Target, a thioredoxin domain-containing protein from a Flammeovirgaceae bacterium: MKLLYLLLTCYMLSFTVHAQLGENTQAPNFDLMSYDRLRVQLETSQSKVTIVNFWASWCGPCIKSLDHTIIPLYNKYDRTKVNVIGISNDIKEEKWRAAIERYKIPWVNVWDEDRKLVRAYQVPAIPTYFLVNQKGIIIASNVYANQLKSAVKKALKN

Starting design, a 66-residue minibinder: DYYIFQLIEKIGDKYYYLILDYDGKTGEKDFYFIVFNEKNYTAKEITDEEFKEKKVEFVKEKLKQQ

Here is the predicted structure of the unmutated complex.
């Protein structure tokens, strides 16, 4: 048995255990009008963890996650620890706005009208969440709704 | 002011829906096509052309059963 064989075996095992694609990269930025009609960019410096939430009003699982998971997380922590930014894949602006009003979504929300953000984040389906640190670095990518609570707890420990 | 979901077809863990989007103020009706994945509890909008291909296959399968 040769040292090279052992090193290759260890390298392969280590590679399969470590990181999801897209972690430790700069979160794609934007410059868009928010629901509140303010021009906003991705702002992460004032919260330890920012949840980037890809959603749409036609997405039943997104609405369920909003009520059961994200609003509780937003209410559990103050804004210095956890913030949320919604990025909507709604087809029509009025449906996006109506859903924010109907579900009383309290965080900054933008409409990805031209789909640039869903492509830049490589979002395969919704709902999908990204956790971003204060420096704008993705620390968890393509998080599913059932994993979000534990991912946030982990991120807050760092 | 509301969405009506009409199941077109189920293939494995995927449910293909037509969504009727009705605007109660204007009476405007729009149609969207989505796929719901019950395995991971996610949804994706699909294009009219992607859906048209699936609908053609669905119709062909239905005719074979006659």
């Amino acid at each position: 048995m040769k040292l090279l064989y052992l090193l290759l075996t260890c390298y392969m095992l280590s590679f399969t255990v470590h990181a999801q694609l897209g972690e430790n990269t700069q979160a794609p930025n934007f410059d868009l009008m928010s629901y509140d009609r303010l021009r906003v960019q991705l702002e992460t410096s004032q919260s330890k963890v920012t949840i980037v939430n890809f959603w749409a009003s036609w997405c039943g699982p997104c609405i369920k996650s909003l009520d059961h998971t994200i609003i509780p997380l937003y209410n559990k922590y103050d804004r210095t620890k956890v913030n949320v930014i919604g990025i909507s894949n709604d087809i029509k602006e009025e449906k996006w706005r109506a859903a924010i009003e109907r579900y009383k979504i309290p965080w900054v929300n933008v409409w990805d009208e031209d789909r640039k953000l869903v492509r830049a984040y490589q979002v395969p389906a919704i709902p999908t969440y990204f956790l971003v640190n204060q420096k704008g670095i993705i620390i968890a990518s393509n998080v599913y709704a059932n994993q979000l609570k534990s991912a946030v707890k982990k991120a807050l420990k760092n | 002011d509301y969405y009506i979901f009409q199941l077109i077809e189920k293939i494995g863990d995927k449910y293909y829906y037509l969504i009727l989007d009705y605007d109660g103020k204007t009476g405007e009706k729009d149609f969207y096509f989505i796929v719901f994945n019950e395995k991971n509890y996610t949804a994706k909008e699909i294009t009219d052309e992607e859906f048209k291909e699936k609908k053609v296959e669905f119709v062909k399968e239905k005719l074979k059963q006659q």

The site on the target was made mostly of loops. Trp58, Pro61, Ile91 and the stretch from Pro124 to Pro127 offered nonpolar surface, with Tyr144 to one side and the positive charges of Lys64, Lys92, Lys95 and Arg115 nearby. The binder met this surface with four strands, the fourth forming a backbone hydrogen bond with the target's Ile126. Each trial mutated the best design so far and was compared with it. All the structures and outcomes here are model predictions, and none has been checked by experiment.

The first trial changed the binder's Tyr32 to Phe, on the third strand, where the tyrosine had rested against the target's Ile91. Computed binding went up sharply, and the mutation was kept. Phe32 touched the target's Trp58 as well as Ile91, and the binder's Ala43 also came against Trp58. The two side chains differ only by a hydroxyl, so a likely explanation is that a wholly nonpolar ring settled more easily between these hydrophobic neighbors.

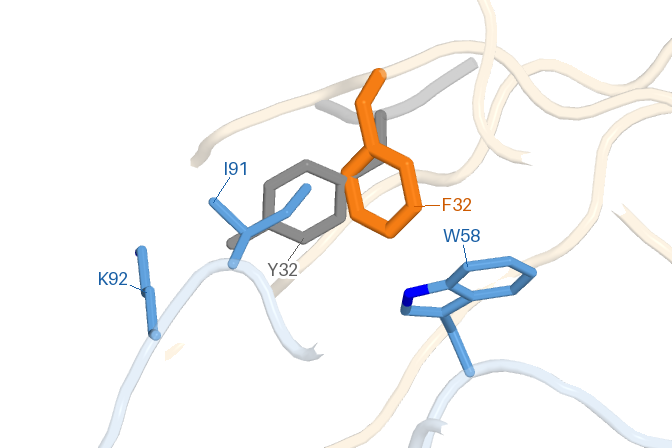
Tyr32 to Phe, with the old side chain in gray, the new one in orange and the target's Trp58, Ile91 and Lys92 in blue. Throughout, dashed lines are the polar contacts of just the one model drawn; the description keeps to bonds found in a majority of the models.

The second trial combined Phe36 to Glu with Tyr41 to Phe. Both original rings lay against the target's Pro61, and Tyr41 also reached Lys64. The variant underperformed badly in silico and had no reliable bound structure. Replacing a ring with a charge beside proline was a plausible cause, though this trial could not separate the mutations.

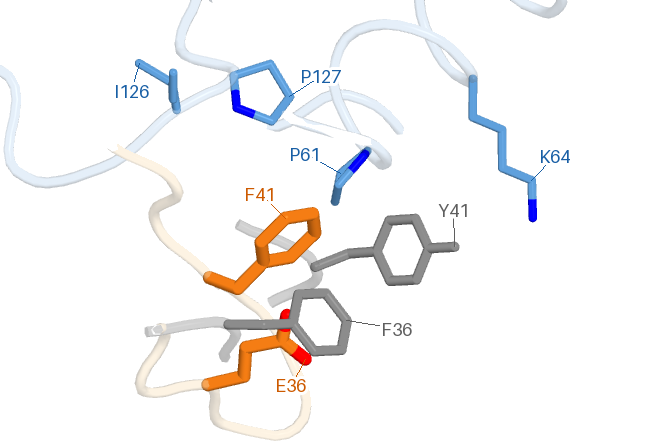
Tyr41 to Phe and Phe36 to Glu, overlaid on the earlier design's pose near the target's Pro61, Lys64, Ile126 and Pro127.

Next came Tyr3 to Phe, Asp23 to Ser and Ala43 to Val. Tyr3 had hydrogen-bonded to the target's Ser57 and leaned on Trp58 and Lys95. Asp23 sat near the target's similarly charged Glu94, while Ala43 touched Trp58 and made the backbone bond to Ile126. Together the changes were predicted to weaken binding. Phe3 kept the packing but lost the hydrogen bond, Ser23 only grazed the target, and Val43 added contacts with Cys59, Pro61 and Ile126. The missing bond or crowding at position 43 may have outweighed any relief from charge repulsion.

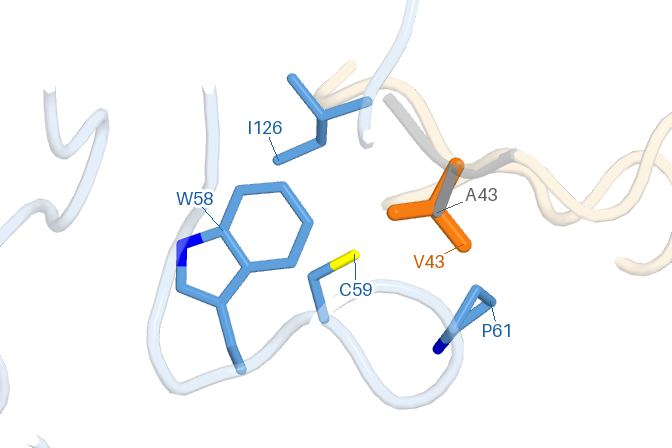
Ala43 to Val beside the target's Trp58, Cys59, Pro61 and Ile126.

The fourth trial made Phe36 to Glu alone, replacing the ring that covered the target's Pro61. Computed binding fell steeply, and the binder could not be placed with confidence. This mutation was therefore enough to account for the second trial's result. Proline's nonpolar ring stacks well against aromatic side chains, but probably offered a carboxylate nothing in return for the water it would have to shed.

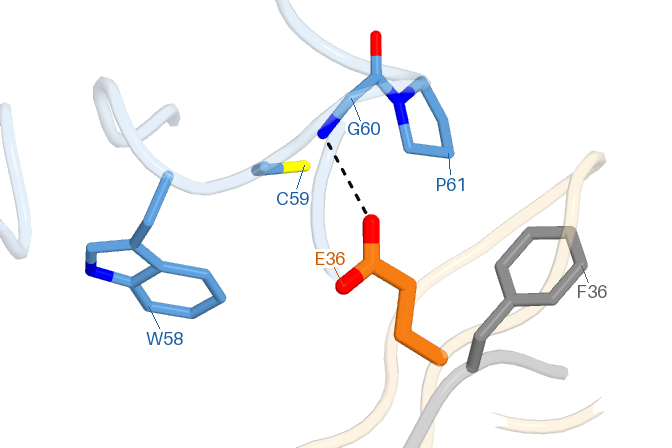
Phe36 to Glu next to the target's Trp58, Cys59, Gly60 and Pro61.

The fifth trial paired Phe5 to Tyr, on the first strand, with Ile19 to Val, on the second. Phe5 had just brushed the target's Trp58, and Ile19 had no lasting contact with the target. The pair outperformed the best design so far in silico and was carried forward. Tyr5 hydrogen-bonded to the backbone of Trp58, while Val19 stayed out of the interface. Elsewhere, the binder's Asn40 gained a hydrogen bond to Tyr144 and its Asp1 met Lys95, though Ala43 lost touch with Trp58. Tyr5's hydroxyl is an appealing explanation, but neither mutation was tried alone.

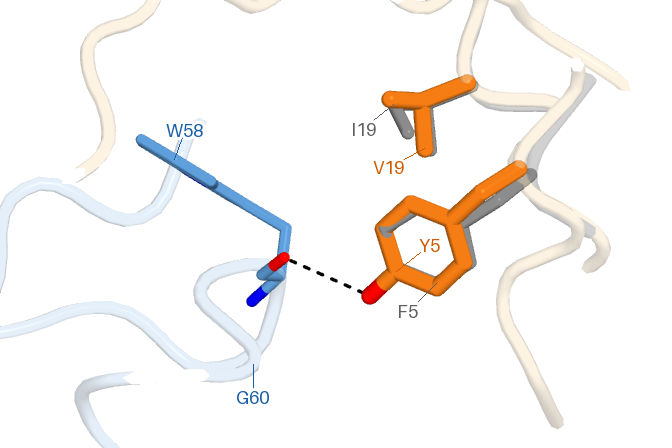
Phe5 to Tyr and Ile19 to Val, with the target's Trp58 and Gly60.

Phe32 to Tyr and Lys44 to Glu followed. Phe32 sat against the target's Trp58 and Ile91, and Lys44, on the fourth strand, against Ala125. Predicted binding was much weaker, and no dependable complex emerged. Restoring the hydroxyl at position 32 undid the first trial's mutation and may have explained much of the loss, leaving the effect of Glu44 unknown.

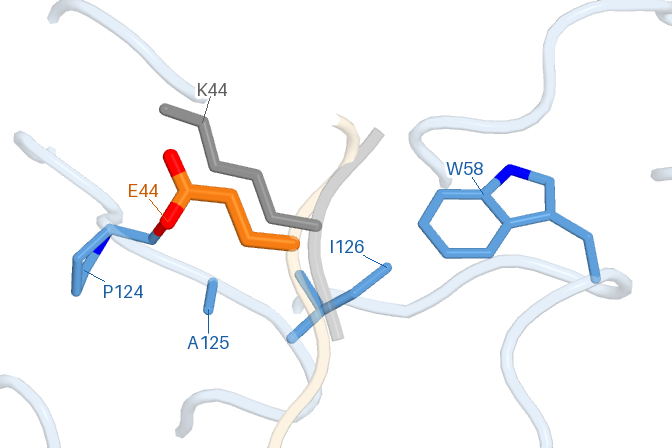
Lys44 to Glu, overlaid on the earlier design's pose beside the target's Trp58, Pro124, Ala125 and Ile126.

The seventh trial changed Tyr41 to Glu. By this point the tyrosine made only glancing contact with the target's Pro61 and Pro127. Computed binding was essentially unchanged, and the mutation was not kept. Glu41 did form a salt bridge with the target's Lys64, but exposed charges are already well solvated, and pairing them may have gained no more than the ring had provided.

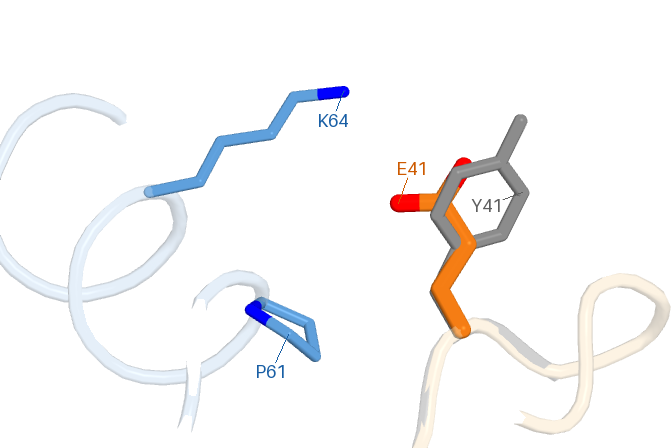
Tyr41 to Glu near the target's Pro61 and Lys64.

The eighth trial brought together Phe32 to Tyr, Phe36 to Ala and Ala43 to Met. The original residues supplied, respectively, packing against the target's Trp58 and Ile91, cover for Pro61, and the backbone bond to Ile126. This design underperformed by a wide margin in silico, with its placement left uncertain. A returning hydroxyl, a missing ring and added bulk beside the backbone bond could each have contributed.

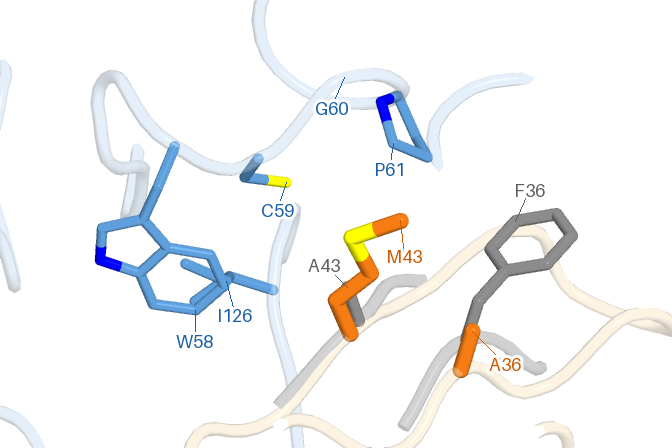
Ala43 to Met and Phe36 to Ala, with the target's Trp58, Cys59, Gly60, Pro61 and Ile126.

Then came Tyr3 to Met and Ala43 to Gly. Tyr3 still bonded to the target's Ser57 and touched Trp58 and Lys95, and Ala43 still paired with the backbone of Ile126. The combination was predicted to weaken binding greatly and yielded no trustworthy binding mode. Methionine lacks tyrosine's ring and hydroxyl, and glycine tends to loosen a strand, so either attachment point may have suffered.

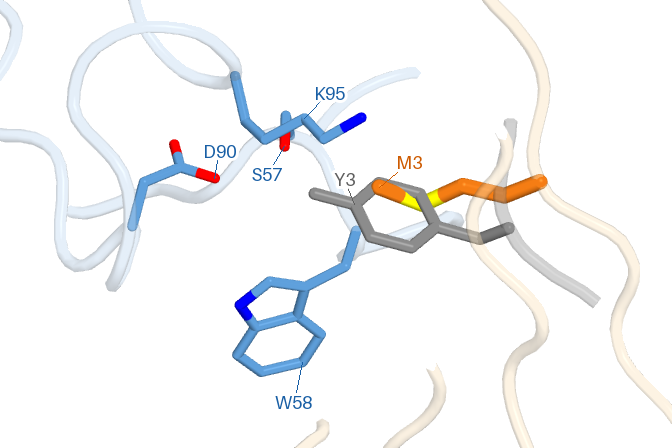
Tyr3 to Met among the target's Ser57, Trp58, Asp90 and Lys95.

The tenth trial combined Gln6 to Glu, Tyr41 to Glu and Lys44 to Val. Gln6 had no persistent target contact, Tyr41 skimmed the target's Pro61 and Pro127, and Lys44 lay on Ala125. Computed binding went up, and all three mutations entered the best design so far. Glu6 stayed clear of the target, Glu41 paired with Lys64, and Val44 kept the contact with Ala125, while the binder's Glu45 slipped off Trp58. Since Glu41 alone had made little difference, the gain probably involved the other mutations. Valine favors strands, and all three changes made the binder more negative opposite a lysine-rich site, but the contacts did not settle the cause.

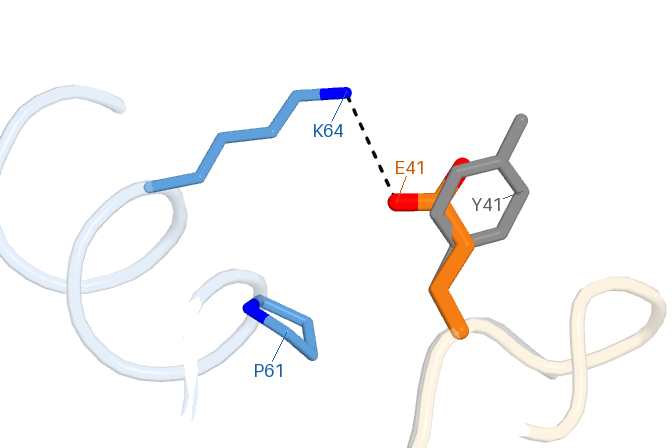
Tyr41 to Glu, shown with the target's Pro61 and Lys64.

The eleventh trial changed Ala43 to Leu, at the position whose backbone bonded to the target's Ile126. It underperformed in silico. The bond survived, and leucine added contacts with the target's Trp58, Cys59 and Pro61, so the contacts alone did not explain the decline. Perhaps the space was too tight to take a larger side chain without strain, which would also fit the earlier valine and methionine variants.

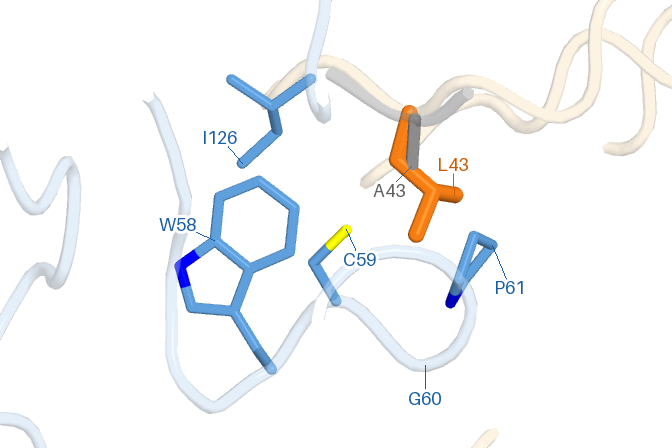
Ala43 to Leu against the target's Trp58, Cys59, Gly60, Pro61 and Ile126.

Asp21 to Arg and Glu41 to Asp were tried next. Asp21, on the second strand, formed salt bridges with the target's Lys92 and Lys95, and Glu41 did the same with Lys64. Computed binding dropped heavily, leaving no convincing arrangement of the two proteins. Putting a positive charge opposite lysines seems the likelier culprit, although shortening the acid at position 41 may also have mattered.

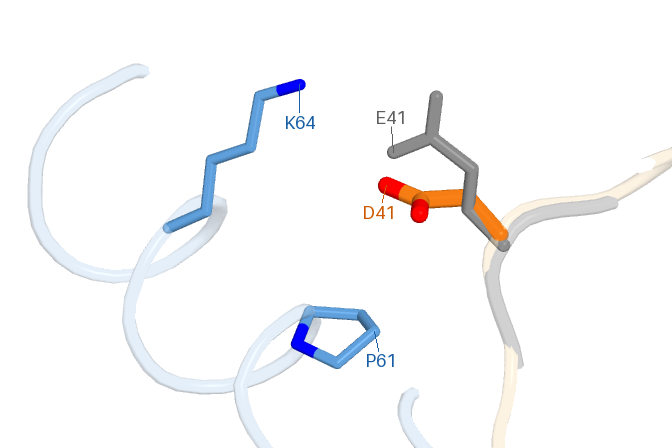
Glu41 to Asp near the target's Pro61 and Lys64.

The thirteenth trial paired Ile34 to Arg with Ala43 to Ile. Ile34, on the third strand, rested on the target's Trp58, and Ala43 held the backbone bond to Ile126. The variant was predicted to bind far more weakly. Arg34 still touched Trp58 but brought its charge close to the target's Arg115. Ile43 kept the bond and pressed against Trp58, Cys59 and Pro61, while the binder's Glu45 lost contact with Ile91. Repulsion and crowding may both have played a part.

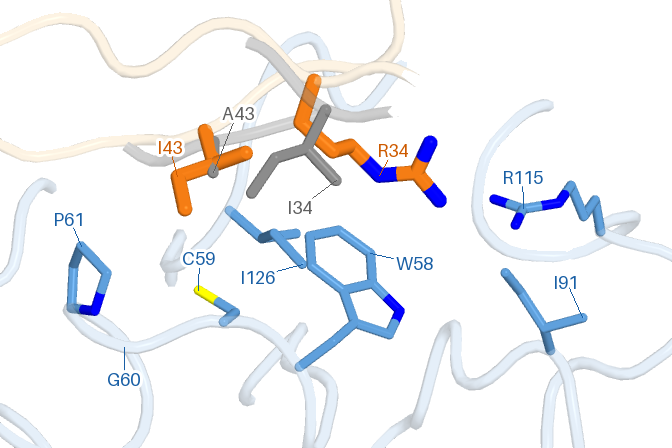
Ala43 to Ile and Ile34 to Arg, with the target's Trp58, Cys59, Pro61, Ile91, Arg115 and Ile126.

The fourteenth trial made Ile34 to Gln by itself, again replacing the side chain that lay on the target's Trp58. Computed binding went down. Glutamine scarcely reached the tryptophan, suggesting that a branched, nonpolar side chain covered the indole better than a flexible polar one.

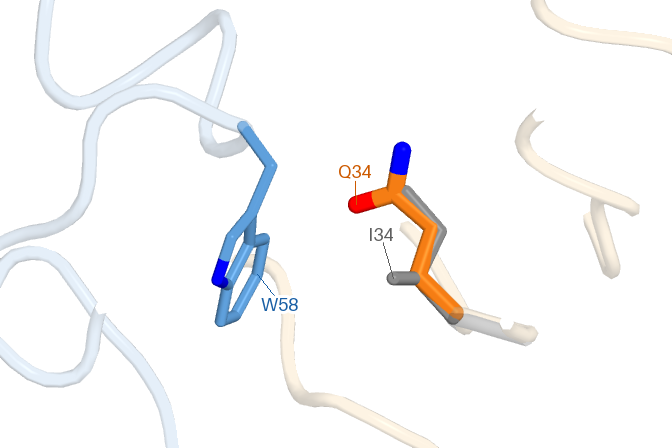
Ile34 to Gln beside the target's Trp58.

Phe32 to Tyr was then combined with Asn40 to Gln. Phe32 contacted the target's Trp58 and Ile91, while Asn40, in a binder loop, both touched and hydrogen-bonded to Tyr144. The pair underperformed markedly in silico. Tyr32 kept Ile91 but lost Trp58, and Gln40 stayed against Tyr144 without the hydrogen bond. The binder's Glu45 regained contact with Trp58. The change at position 32 mirrored the first trial and probably contributed, though the lost bond could have added to the cost.

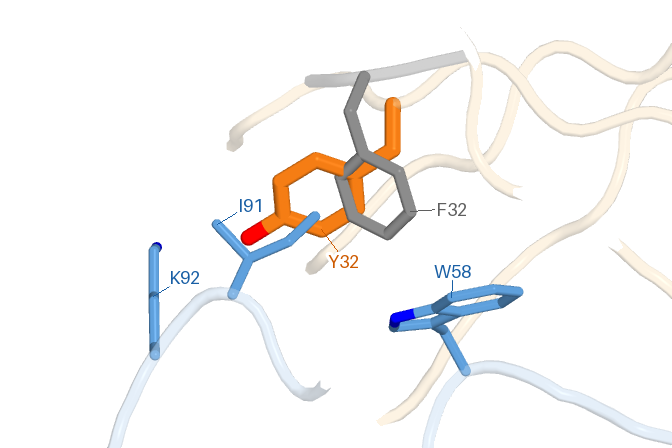
Phe32 to Tyr with the target's Trp58, Ile91 and Lys92.

The sixteenth trial changed Asp1 to Tyr at the binder's N-terminus, where the aspartate lightly touched the target's Lys95 and Arg102. Predicted binding held about level, and the mutation was left out. Tyr1 lay against Lys95, Ala98 and Arg102 and made a backbone hydrogen bond to Arg102. Contacts at a mobile chain end may be worth little, or these may simply have offset the loss of a favorable negative charge.

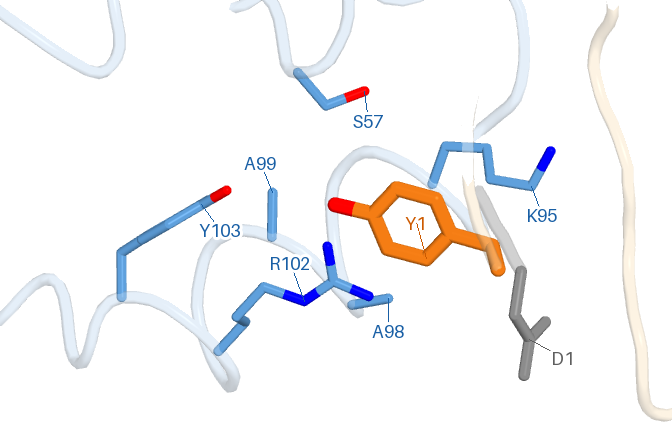
Asp1 to Tyr near the target's Ser57, Lys95, Ala98 and Arg102.

Another trial combined Asp21 to Ile, Ala43 to Phe and Glu45 to Val. Asp21 paired with the target's Lys92 and Lys95, and Ala43 with the backbone of Ile126. Glu45 touched Ile91 and formed a salt bridge with Arg115. Computed binding plunged, and the binder's position became unreliable. The variant gave up acids facing positive charges and put a large ring where leucine had already been unfavorable, so several causes were plausible.

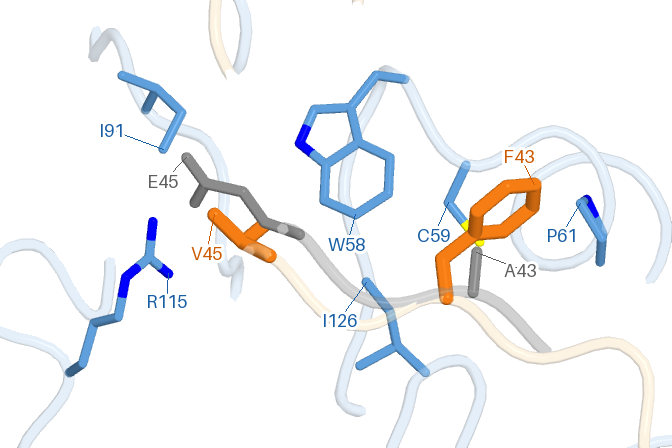
Ala43 to Phe and Glu45 to Val, with the target's Trp58, Cys59, Pro61, Ile91, Arg115 and Ile126.

The eighteenth trial made Asp30 to Leu, Thr42 to Leu and Val44 to Trp. Asp30 formed a salt bridge with the target's Lys92, Thr42 nestled against Ala125, Ile126 and Tyr144, and Val44 touched Ala125. These mutations were predicted to weaken binding severely, and no credible complex was found. Besides removing a charge partner, they added bulk on both sides of Ala43, which may have kept the fourth strand from approaching the target's backbone.

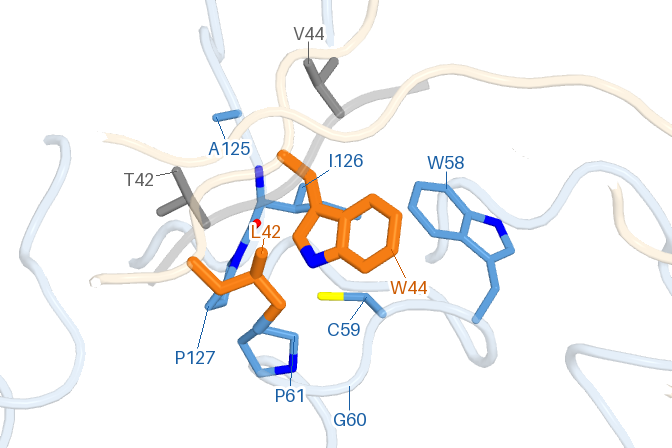
Val44 to Trp and Thr42 to Leu, with the target's Trp58, Pro61, Ala125, Ile126 and Pro127.

The best design overall was the one from the tenth trial. It carried Phe5 to Tyr, Gln6 to Glu, Ile19 to Val, Tyr32 to Phe, Tyr41 to Glu and Lys44 to Val. It far outperformed the starting design in silico, and its interface was predicted with confidence.

Final design: DYYIYELIEKIGDKYYYLVLDYDGKTGEKDFFFIVFNEKNETAVEITDEEFKEKKVEFVKEKLKQQ

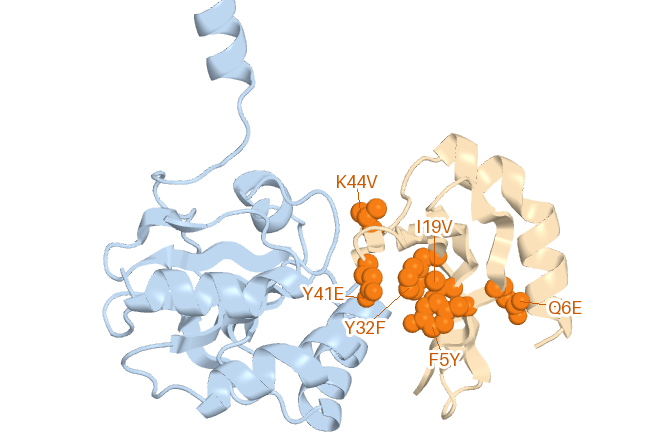
The whole final complex, with the target in pale blue, the binder in pale orange and the side chains that differ from the start as orange spheres.

For this target, the predictions favor nonpolar cover over Trp58, Ile91 and Pro61. Single mutations gave the clearest evidence: the binder did better with Phe than Tyr at position 32, with Ile than Gln at 34, and with Phe than Glu at 36. They also favor a small Ala at 43, where the binder's backbone meets the target's Ile126. Leucine alone was unfavorable there despite its extra contacts, and every combination that replaced the alanine also fared worse.

Around that core, the evidence came mostly from combined mutations and is less certain. The predictions favor tyrosines at binder positions 3 and 5, hydrogen-bonding to the target's Ser57 and the backbone of Trp58, along with Asn40 against Tyr144 and compact Thr42 and Val44 along Ala125. They favor acids at 21, 30 and 45 to meet the target's Lys92, Lys95 and Arg115, while positions 1 and 41 each accepted either an acid or tyrosine. The things to avoid are polar groups in the nonpolar core, positive charges facing the target's lysines and arginine, and extra bulk around the backbone bond on the fourth strand.